# Variants of a minibinder against the phage protein ninG

The binder covers a surface of protein ninG, from an Enterobacteria phage, that combines a helical stretch rich in lysine and arginine, a loop of small threonine and alanine residues, and an arginine-bearing loop further along the chain. Every structure and every effect on binding described here comes from computational prediction, not measurement.

Target sequence: MAKPARRKCKICKEWFHPAFSNQWWCSPEHGTKLALERRNKEREKAEKTAEKKRRREEQKQKDKIKIRKLALKPRSYWIKQAQQAVNAFIRERDRDLPCISSGTLTSAQWDAGHYRTTAAAPQLRFDERNIHKQCVVCNQHKSGNLVPYRVELINRIGQEAVDEIESNHNRHRWTIEECKAIKAGSNRKLKDLRNSRSEAA

Starting binder sequence: GEEAYKTAREIGEILVAMILALDAIQEGLIEYLEEPKDKGDPDNEELIEKLIKIKKAIDAIVDILDDMFDELMDNFGDPELRQLYNKLDRARFQ

Predicted complex (target, then binder):
Amino acid sequence: MAKPARRKCKICKEWFHPAFSNQWWCSPEHGTKLALERRNKEREKAEKTAEKKRRREEQKQKDKIKIRKLALKPRSYWIKQAQQAVNAFIRERDRDLPCISSGTLTSAQWDAGHYRTTAAAPQLRFDERNIHKQCVVCNQHKSGNLVPYRVELINRIGQEAVDEIESNHNRHRWTIEECKAIKAGSNRKLKDLRNSRSEAA
Amino acid sequence: GEEAYKTAREIGEILVAMILALDAIQEGLIEYLEEPKDKGDPDNEELIEKLIKIKKAIDAIVDILDDMFDELMDNFGDPELRQLYNKLDRARFQ
């Protein structure tokens, strides 16, 4: 015979008949225990919510500081960022080519060497025709080794392109916006080149 | 003459020292700002605004020094001054 309105006690799981509608415990001892469990769960939930709120505020502050740090970066930082990105692309572009000036296929380190130096032609510092893979000996210890550099440069890009490089005397002072664009463009070219080579393999 | 080129190289070395020092100051300012700061304190916001003003002043000074070095290169760009310029460029940008 089913007994109406009975419930399982939340503590001991035994059936009992409640005396009122919100009674979920079979004895005052279990009523006390249930109240403590509910209070502890509410405390844990409140602590978890407060922790999540603190983490959100910390992330907002970190984002604000990061944006301000980027705004504080000087022009020299962005020139460096752009040059490193161009140089990385040049080393990948010329990965399978020998040193442009010496013809060696082996070097302890590969540089991206400028035909016309940044001192002589700052307007060409990011020009991809003016930069080629070069061994560290030629670039750093032979002042760029430019006579044989020029010979091979003509073979790689043609006489007309070399003439354009040599005749460009329109000095240019690179802005932060230009350097950011060059960095982004060179990074994109590097990614595309690596992807195309992985697919062809 | 030759004495003018010697003076230009001496000025070039002074410009190298100044540019490297200002780069170091800017790096130190940026490193200070990268450290976590407690709470959203209004004093930190005011400090950051002042540091941006200082950064703008340093940027203007470095721009002037860069222009001066470019002018030295245009007028007195012998092999020794070119070596000094390229050494600075490598240290700063590569």

The binder has 94 residues and meets the target with three helices. Helix 1 lies against target K69 and L72 to P74. Helix 2 also touches target L72, and its aspartates pair with target R75, R171 and R173. Helix 3 covers the target's T117 to A119 loop, R125 and the helix around I79.

## 1. F93Y

With F93Y, the binder probably grips the target less well in the prediction. On helix 3, either ring rests against target S76, I79 and K80, so the contacts do not explain why an added hydroxyl would hurt. The starting sequence remains the best design so far.

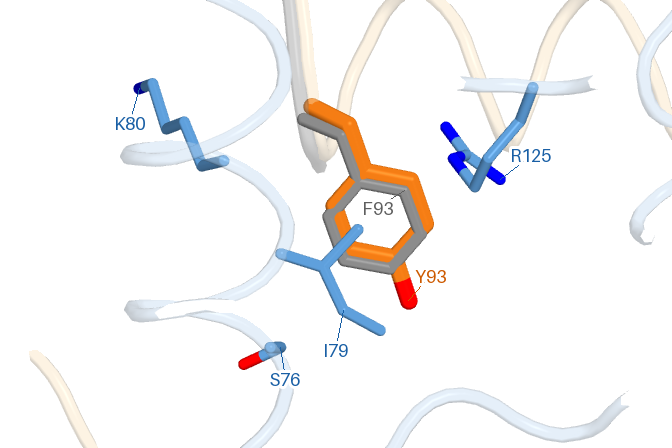
F93Y is shown with the old side chain in gray, the new one in orange, and target S76, I79, K80 and R125 in blue. Dashes in these pictures mark polar contacts in a single prediction; the text follows the consensus of the predictions, so the two can differ.

## 2. Y85H

For Y85H, predicted binding gets far worse. The tyrosine on helix 3 lies against target T118 and A119, whereas the histidine variant cannot be placed reliably on the target. A smaller, more polar ring may cover this loop's methyl groups poorly. The binder keeps Y85.

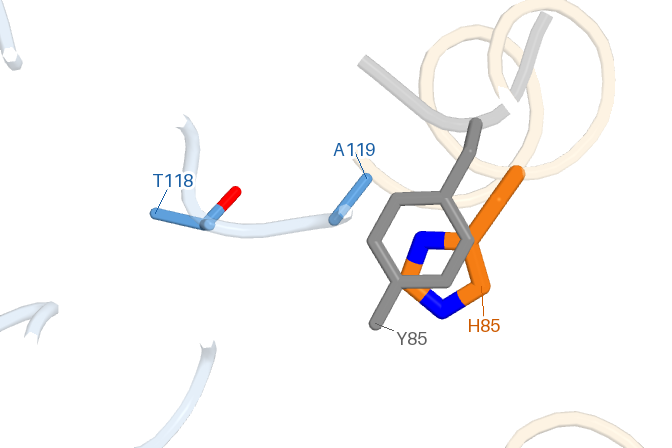
Y85H is shown with target T118 and A119.

## 3. Q83T

When introduced into the binder, Q83T has essentially no effect on predicted binding. Glutamine and threonine both only graze target S143, suggesting that this helix 3 position is peripheral. Contacts appear elsewhere, including a salt bridge from binder E34 to target K69, but bring no net benefit, and the mutation is not kept.

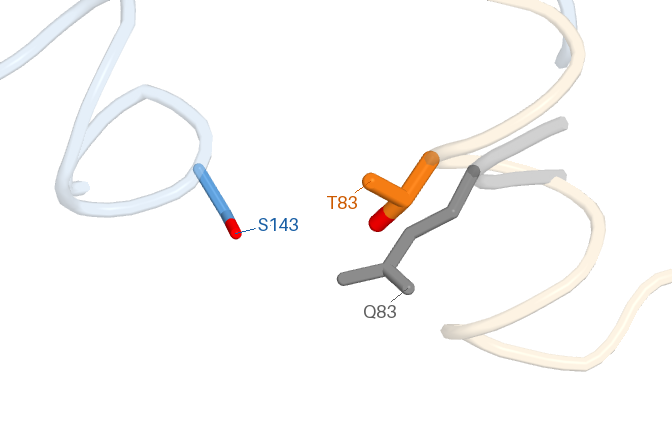
Q83T is shown with target S143.

## 4. Q26R and D63E

After Q26R and D63E, the binder is expected to bind much as before. On helix 1, R26 preserves the glutamine's contact with target P74 and adds a hydrogen bond to target S76. On helix 2, E63 keeps the salt bridge to target R173 but no longer packs against it, and binder D66 loses its bridge to target R75. These changes may cancel out, and neither mutation is carried forward.

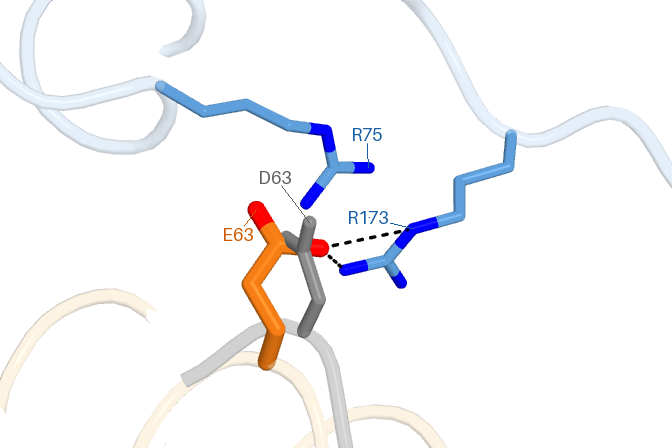
D63E is shown with target R75 and R173.

## 5. Q26L

With Q26L, the modelled grip on the target is far worse. The glutamine lies against target P74, while the leucine variant has no dependable binding position. Since arginine is tolerated alongside D63E, this site may prefer a long side chain with a polar end. The binder retains Q26.

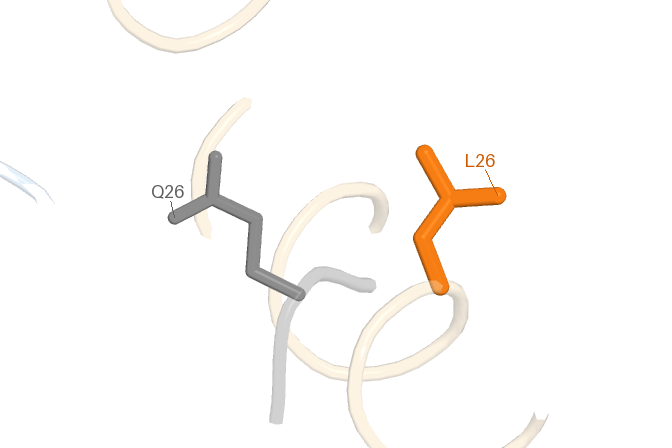
Q26L is shown with the old binder laid onto the new pose and no target residue near enough to draw.

## 6. N86R

In the case of N86R, computed binding gets far worse. The asparagine on helix 3 sits against target T117 and hydrogen bonds to target T118 and the backbone of A119. Arginine is plausibly too long for this close polar fit, although the variant's placement is too uncertain to show it. The mutation is dropped.

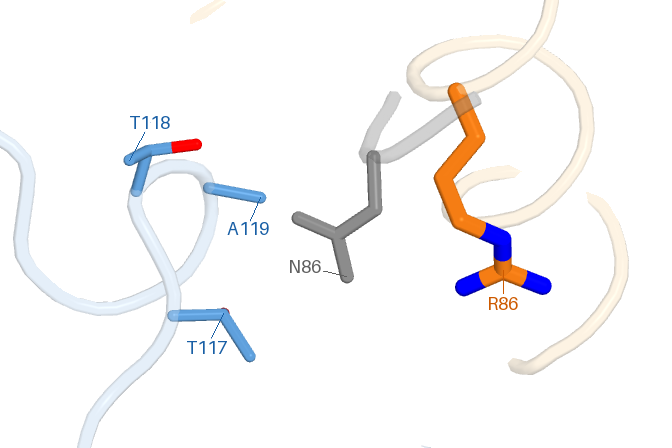
N86R is shown with target T117, T118 and A119.

## 7. R92S

Introducing R92S severely impairs predicted binding. The arginine on helix 3 only brushes target S76 and K80, yet the serine variant yields no well-defined complex. Such light contacts do not explain the loss, though serine's weaker tendency to form helices might contribute. The binder keeps R92.

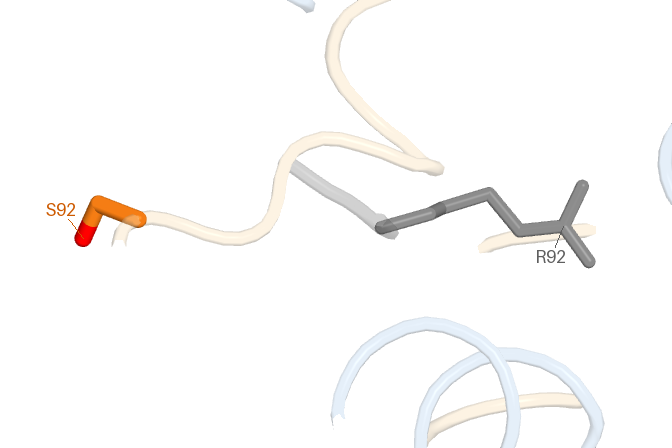
R92S is shown with the old binder superimposed on the new pose and no target residue within drawing range.

## 8. L33I and R82E

After L33I and R82E, the binder is predicted to bind more tightly. On helix 1, I33 touches target L72 more lightly than the leucine does. On helix 3, E82 lies against target A119 just as the arginine does, and binder F93 gains contact with target R125.

Replacing a positive charge with a negative one may suit this basic target, but neither mutation is tested alone, so neither can take the credit. Both are carried forward in what is now the best design so far.

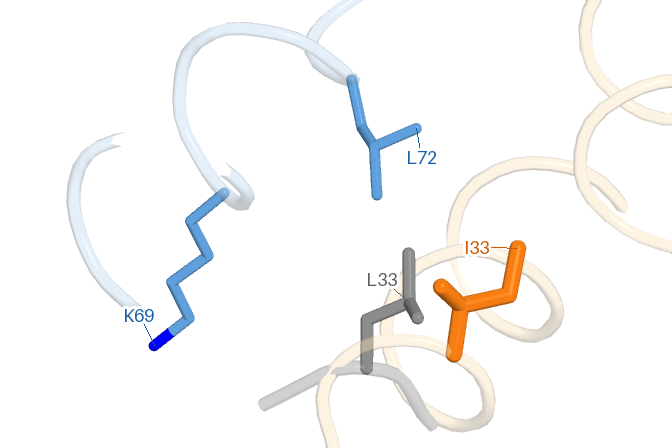
L33I is shown with target K69 and L72.

## 9. Y85I

With Y85I, the binder is predicted to hold the target far less well than the best design so far. The ring that covers target T118 and A119 is gone, and no reliable arrangement emerges. Hydrophobicity alone appears insufficient here, perhaps because the short, beta-branched isoleucine lacks reach. Tyrosine stays.

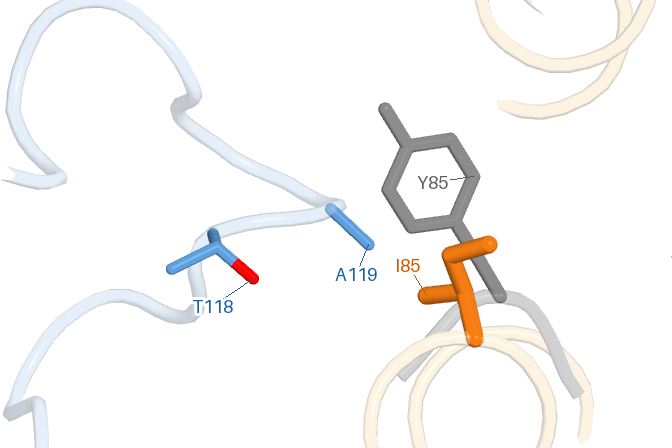
Y85I is shown with target T118 and A119.

## 10. M73L and Y85V

When it comes to M73L with Y85V, modelled binding gets far worse. Binder M73 on helix 2 and Y85 both meet target A119, with the tyrosine also covering target T118, but the variant's contacts cannot be assigned with confidence. Valine may share isoleucine's shortcoming, although M73L could also contribute. Neither is kept.

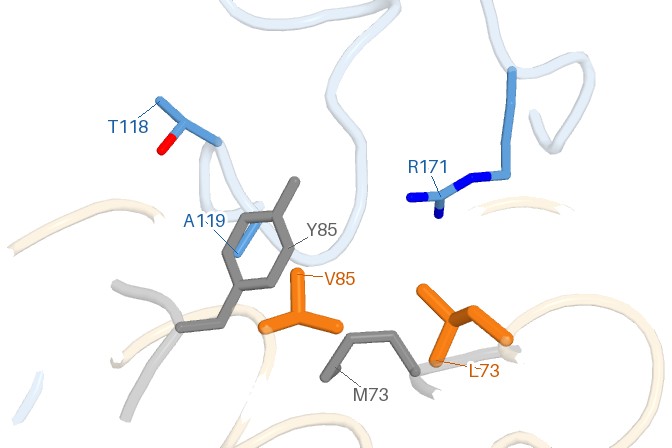
Y85V and M73L are shown with target T118, A119 and R171.

## 11. D89Q

Placed in this binder, D89Q leaves predicted binding about the same. The aspartate on helix 3 touches and hydrogen bonds to target T118 and forms a salt bridge with target R125. Neutral glutamine instead meets target P122, and the binder shifts. New contacts, including binder I30 with target K73 and P74, may offset the losses. The best design so far keeps D89.

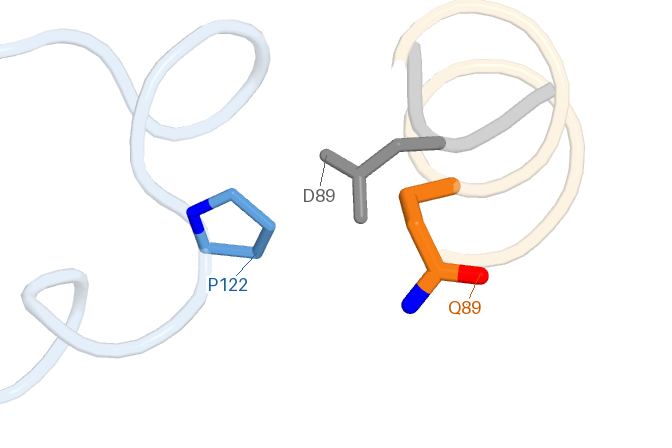
D89Q is shown with target P122, the old binder laid onto the new pose.

## 12. N86D

After N86D, the binder is expected to bind more loosely. Aspartate preserves the asparagine's hydrogen bonds to target T117 and the A119 backbone but loses the one to target T118. Binder D89 also stops packing against that threonine. The side chains are similar in size, so the loss may reflect the carboxylate's inability to donate a hydrogen bond as the amide can. Asparagine is retained.

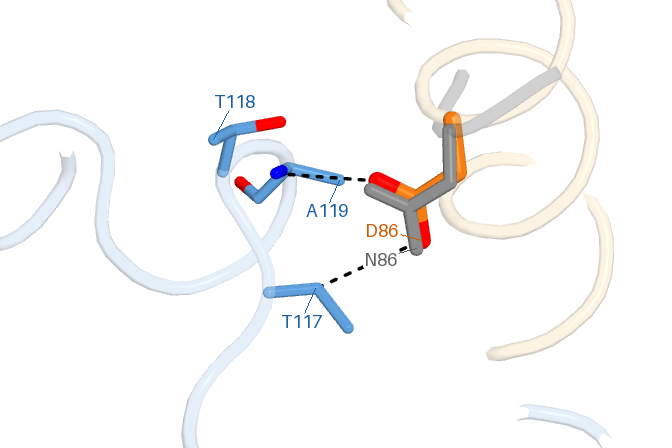
N86D is shown with target T117, T118 and A119.

## 13. M73F

With M73F, the binder has a better predicted grip on the target. Methionine reaches target A119, while phenylalanine covers both A119 and A120. A broad, rigid ring plausibly suits the shallow nonpolar patch that these alanines form.

Nearby, binder E82 moves from target A119 to hydrogen bond with target T117, and binder N86 gives up its hydrogen bonds to target T117 and T118. M73F joins L33I and R82E in the best design so far.

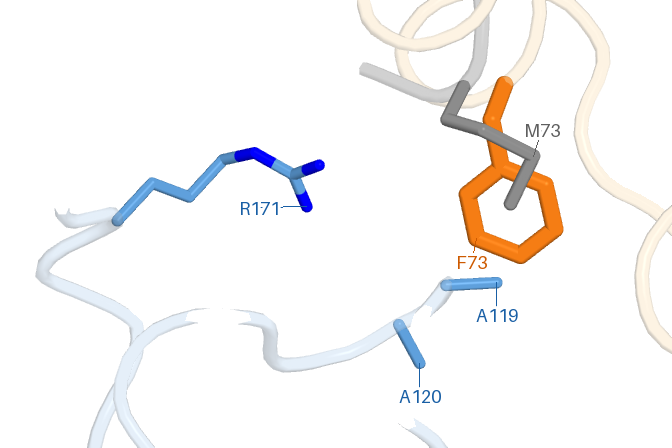
M73F is shown with target A119, A120 and R171.

## 14. Y85M

For Y85M, computed binding stays about where it was. Methionine keeps the contact with target A119 but not T118. Binder N86 regains a hydrogen bond to target T117, while binder D67 and D74 lose their salt bridges. A long, flexible, nonpolar side chain may replace tyrosine better than histidine, isoleucine or valine, although those variants lack F73. The mutation is not adopted.

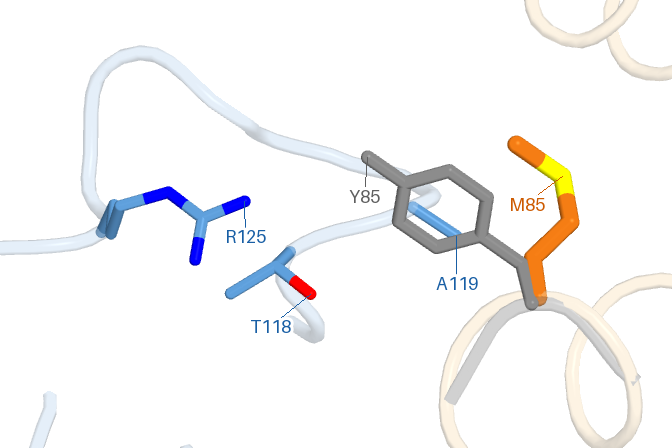
Y85M is shown with target T118, A119 and R125.

## 15. D89H

When introduced into this binder, D89H greatly impairs modelled binding. Histidine trades the aspartate's bonds to target T118 and R125 for contact with target P122. The binder shifts, and its D63 loses the salt bridge to target R173. Glutamine makes a similar trade at no evident cost, so lost charge alone is an unlikely explanation. The rigid ring, or the presence of binder F73, may make the shift harder to accommodate. Aspartate stays.

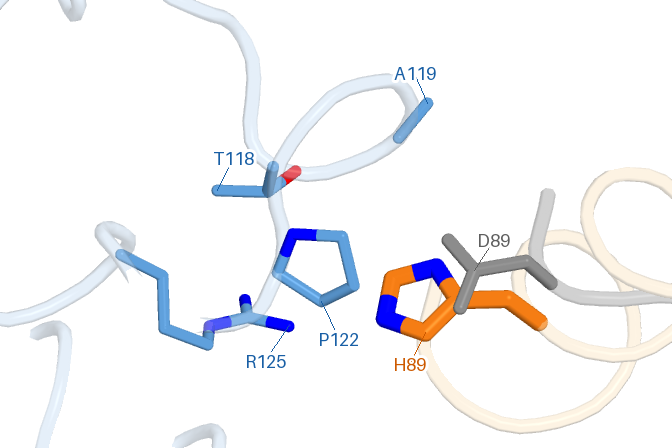
D89H is shown with target T118, A119, P122 and R125, the old binder laid onto the new pose.

## 16. Q83N

After Q83N, the binder is predicted to bind as before. In the best design so far, binder Q83 hydrogen bonds to target S143, which the shorter asparagine scarcely reaches. Together with Q83T, this suggests that the position contributes little. The mutation is set aside.

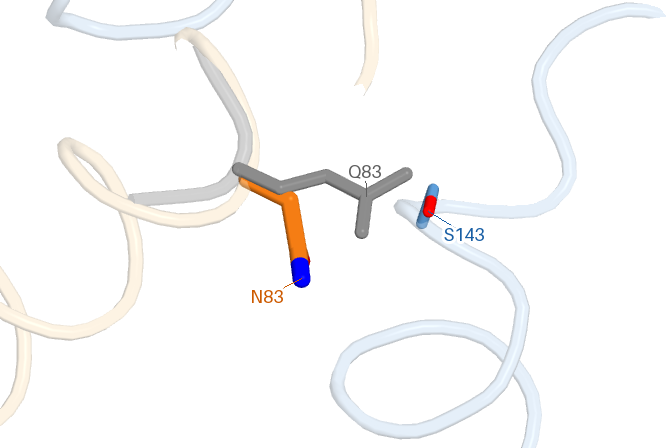
Q83N is shown with target S143.

## 17. Q26R and D63E

With Q26R and D63E, now added to a binder carrying I33, F73 and E82, the predicted grip is worse. Binder R26 lies against target P74, which the glutamine only skims, and hydrogen bonds to target S76. Binder E63 bridges to target R75 as well as R173.

However, binder D70 loses its salt bridge to target R171, and binder F73 and E82 lose their packing against target A120 and T117, respectively. The pair is neutral in the starting binder, so it may cost more here by disturbing contacts formed since then. Neither mutation is kept.

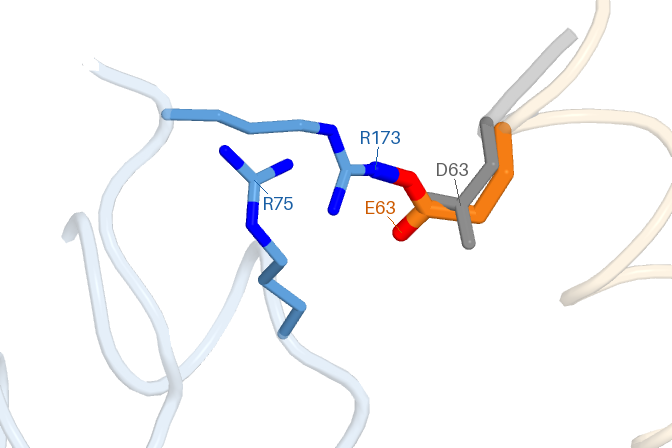
D63E is shown with target R75 and R173.

## 18. K37I

In the case of K37I, predicted binding gets better. The lysine on helix 1 makes no lasting contact with the target, whereas isoleucine nestles against target I65, R68 and K69. A nonpolar side chain can pack with the target's isoleucine and the aliphatic stems of its basic residues, and removing a positive charge may also ease repulsion. Binder D38 gains a salt bridge to target K69, while binder D74 loses its bridge to target R171. The mutation is kept.

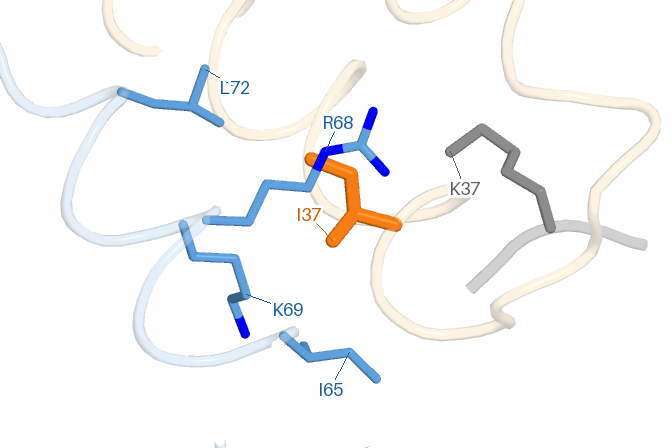
K37I is shown with target I65, R68, K69 and L72, the old binder laid onto the new pose.

## The final design and the target's preferences

The best design overall carries L33I, K37I, M73F and R82E. It is predicted to bind far better than the starting sequence, and its interface is modelled with confidence.

Final binder sequence: GEEAYKTAREIGEILVAMILALDAIQEGLIEYIEEPIDKGDPDNEELIEKLIKIKKAIDAIVDILDDMFDELFDNFGDPELEQLYNKLDRARFQ

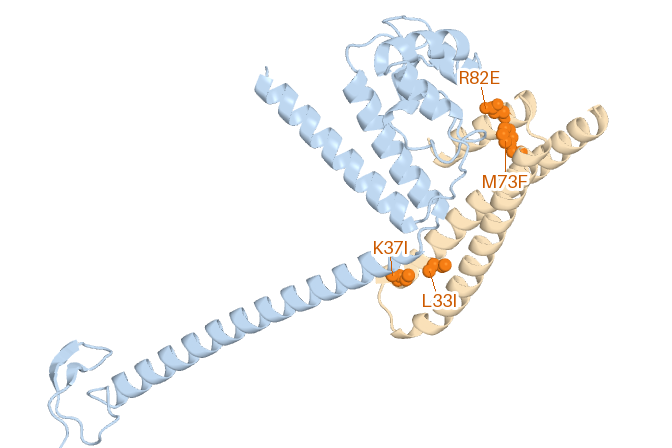
The whole final complex is shown with the target in pale blue, the binder in pale orange, and the side chains that differ from the start as orange spheres.

At the target's T117 to A120 loop, the predictions favor large hydrophobic side chains beside compact polar ones. Binder position 73 does better with phenylalanine than methionine, position 85 takes tyrosine or methionine, and position 86 prefers asparagine. Binder D89 links target T118 and R125, though glutamine is tolerated in the one setting tried. Binder F93 covers the target helix around I79 and is probably preferable to tyrosine.

Along target I65 to P74, the favored design presents aliphatic side chains at binder positions 30, 33, 37 and 52. Acidic residues complement the target's positive charge: binder E34, D38 and E45 pair with target K73, K69 and R68, while binder D63, D66, D67 and D70 engage target R75, R171 and R173. Glutamate at binder position 82 is supported only in combination with I33.

The predictions argue against histidine or short branched residues at binder position 85, arginine or aspartate at 86, histidine at 89, leucine at 26 and serine at 92. They also give no automatic reward for extra hydrogen bonds or salt bridges, which can come at the expense of contacts elsewhere on the interface.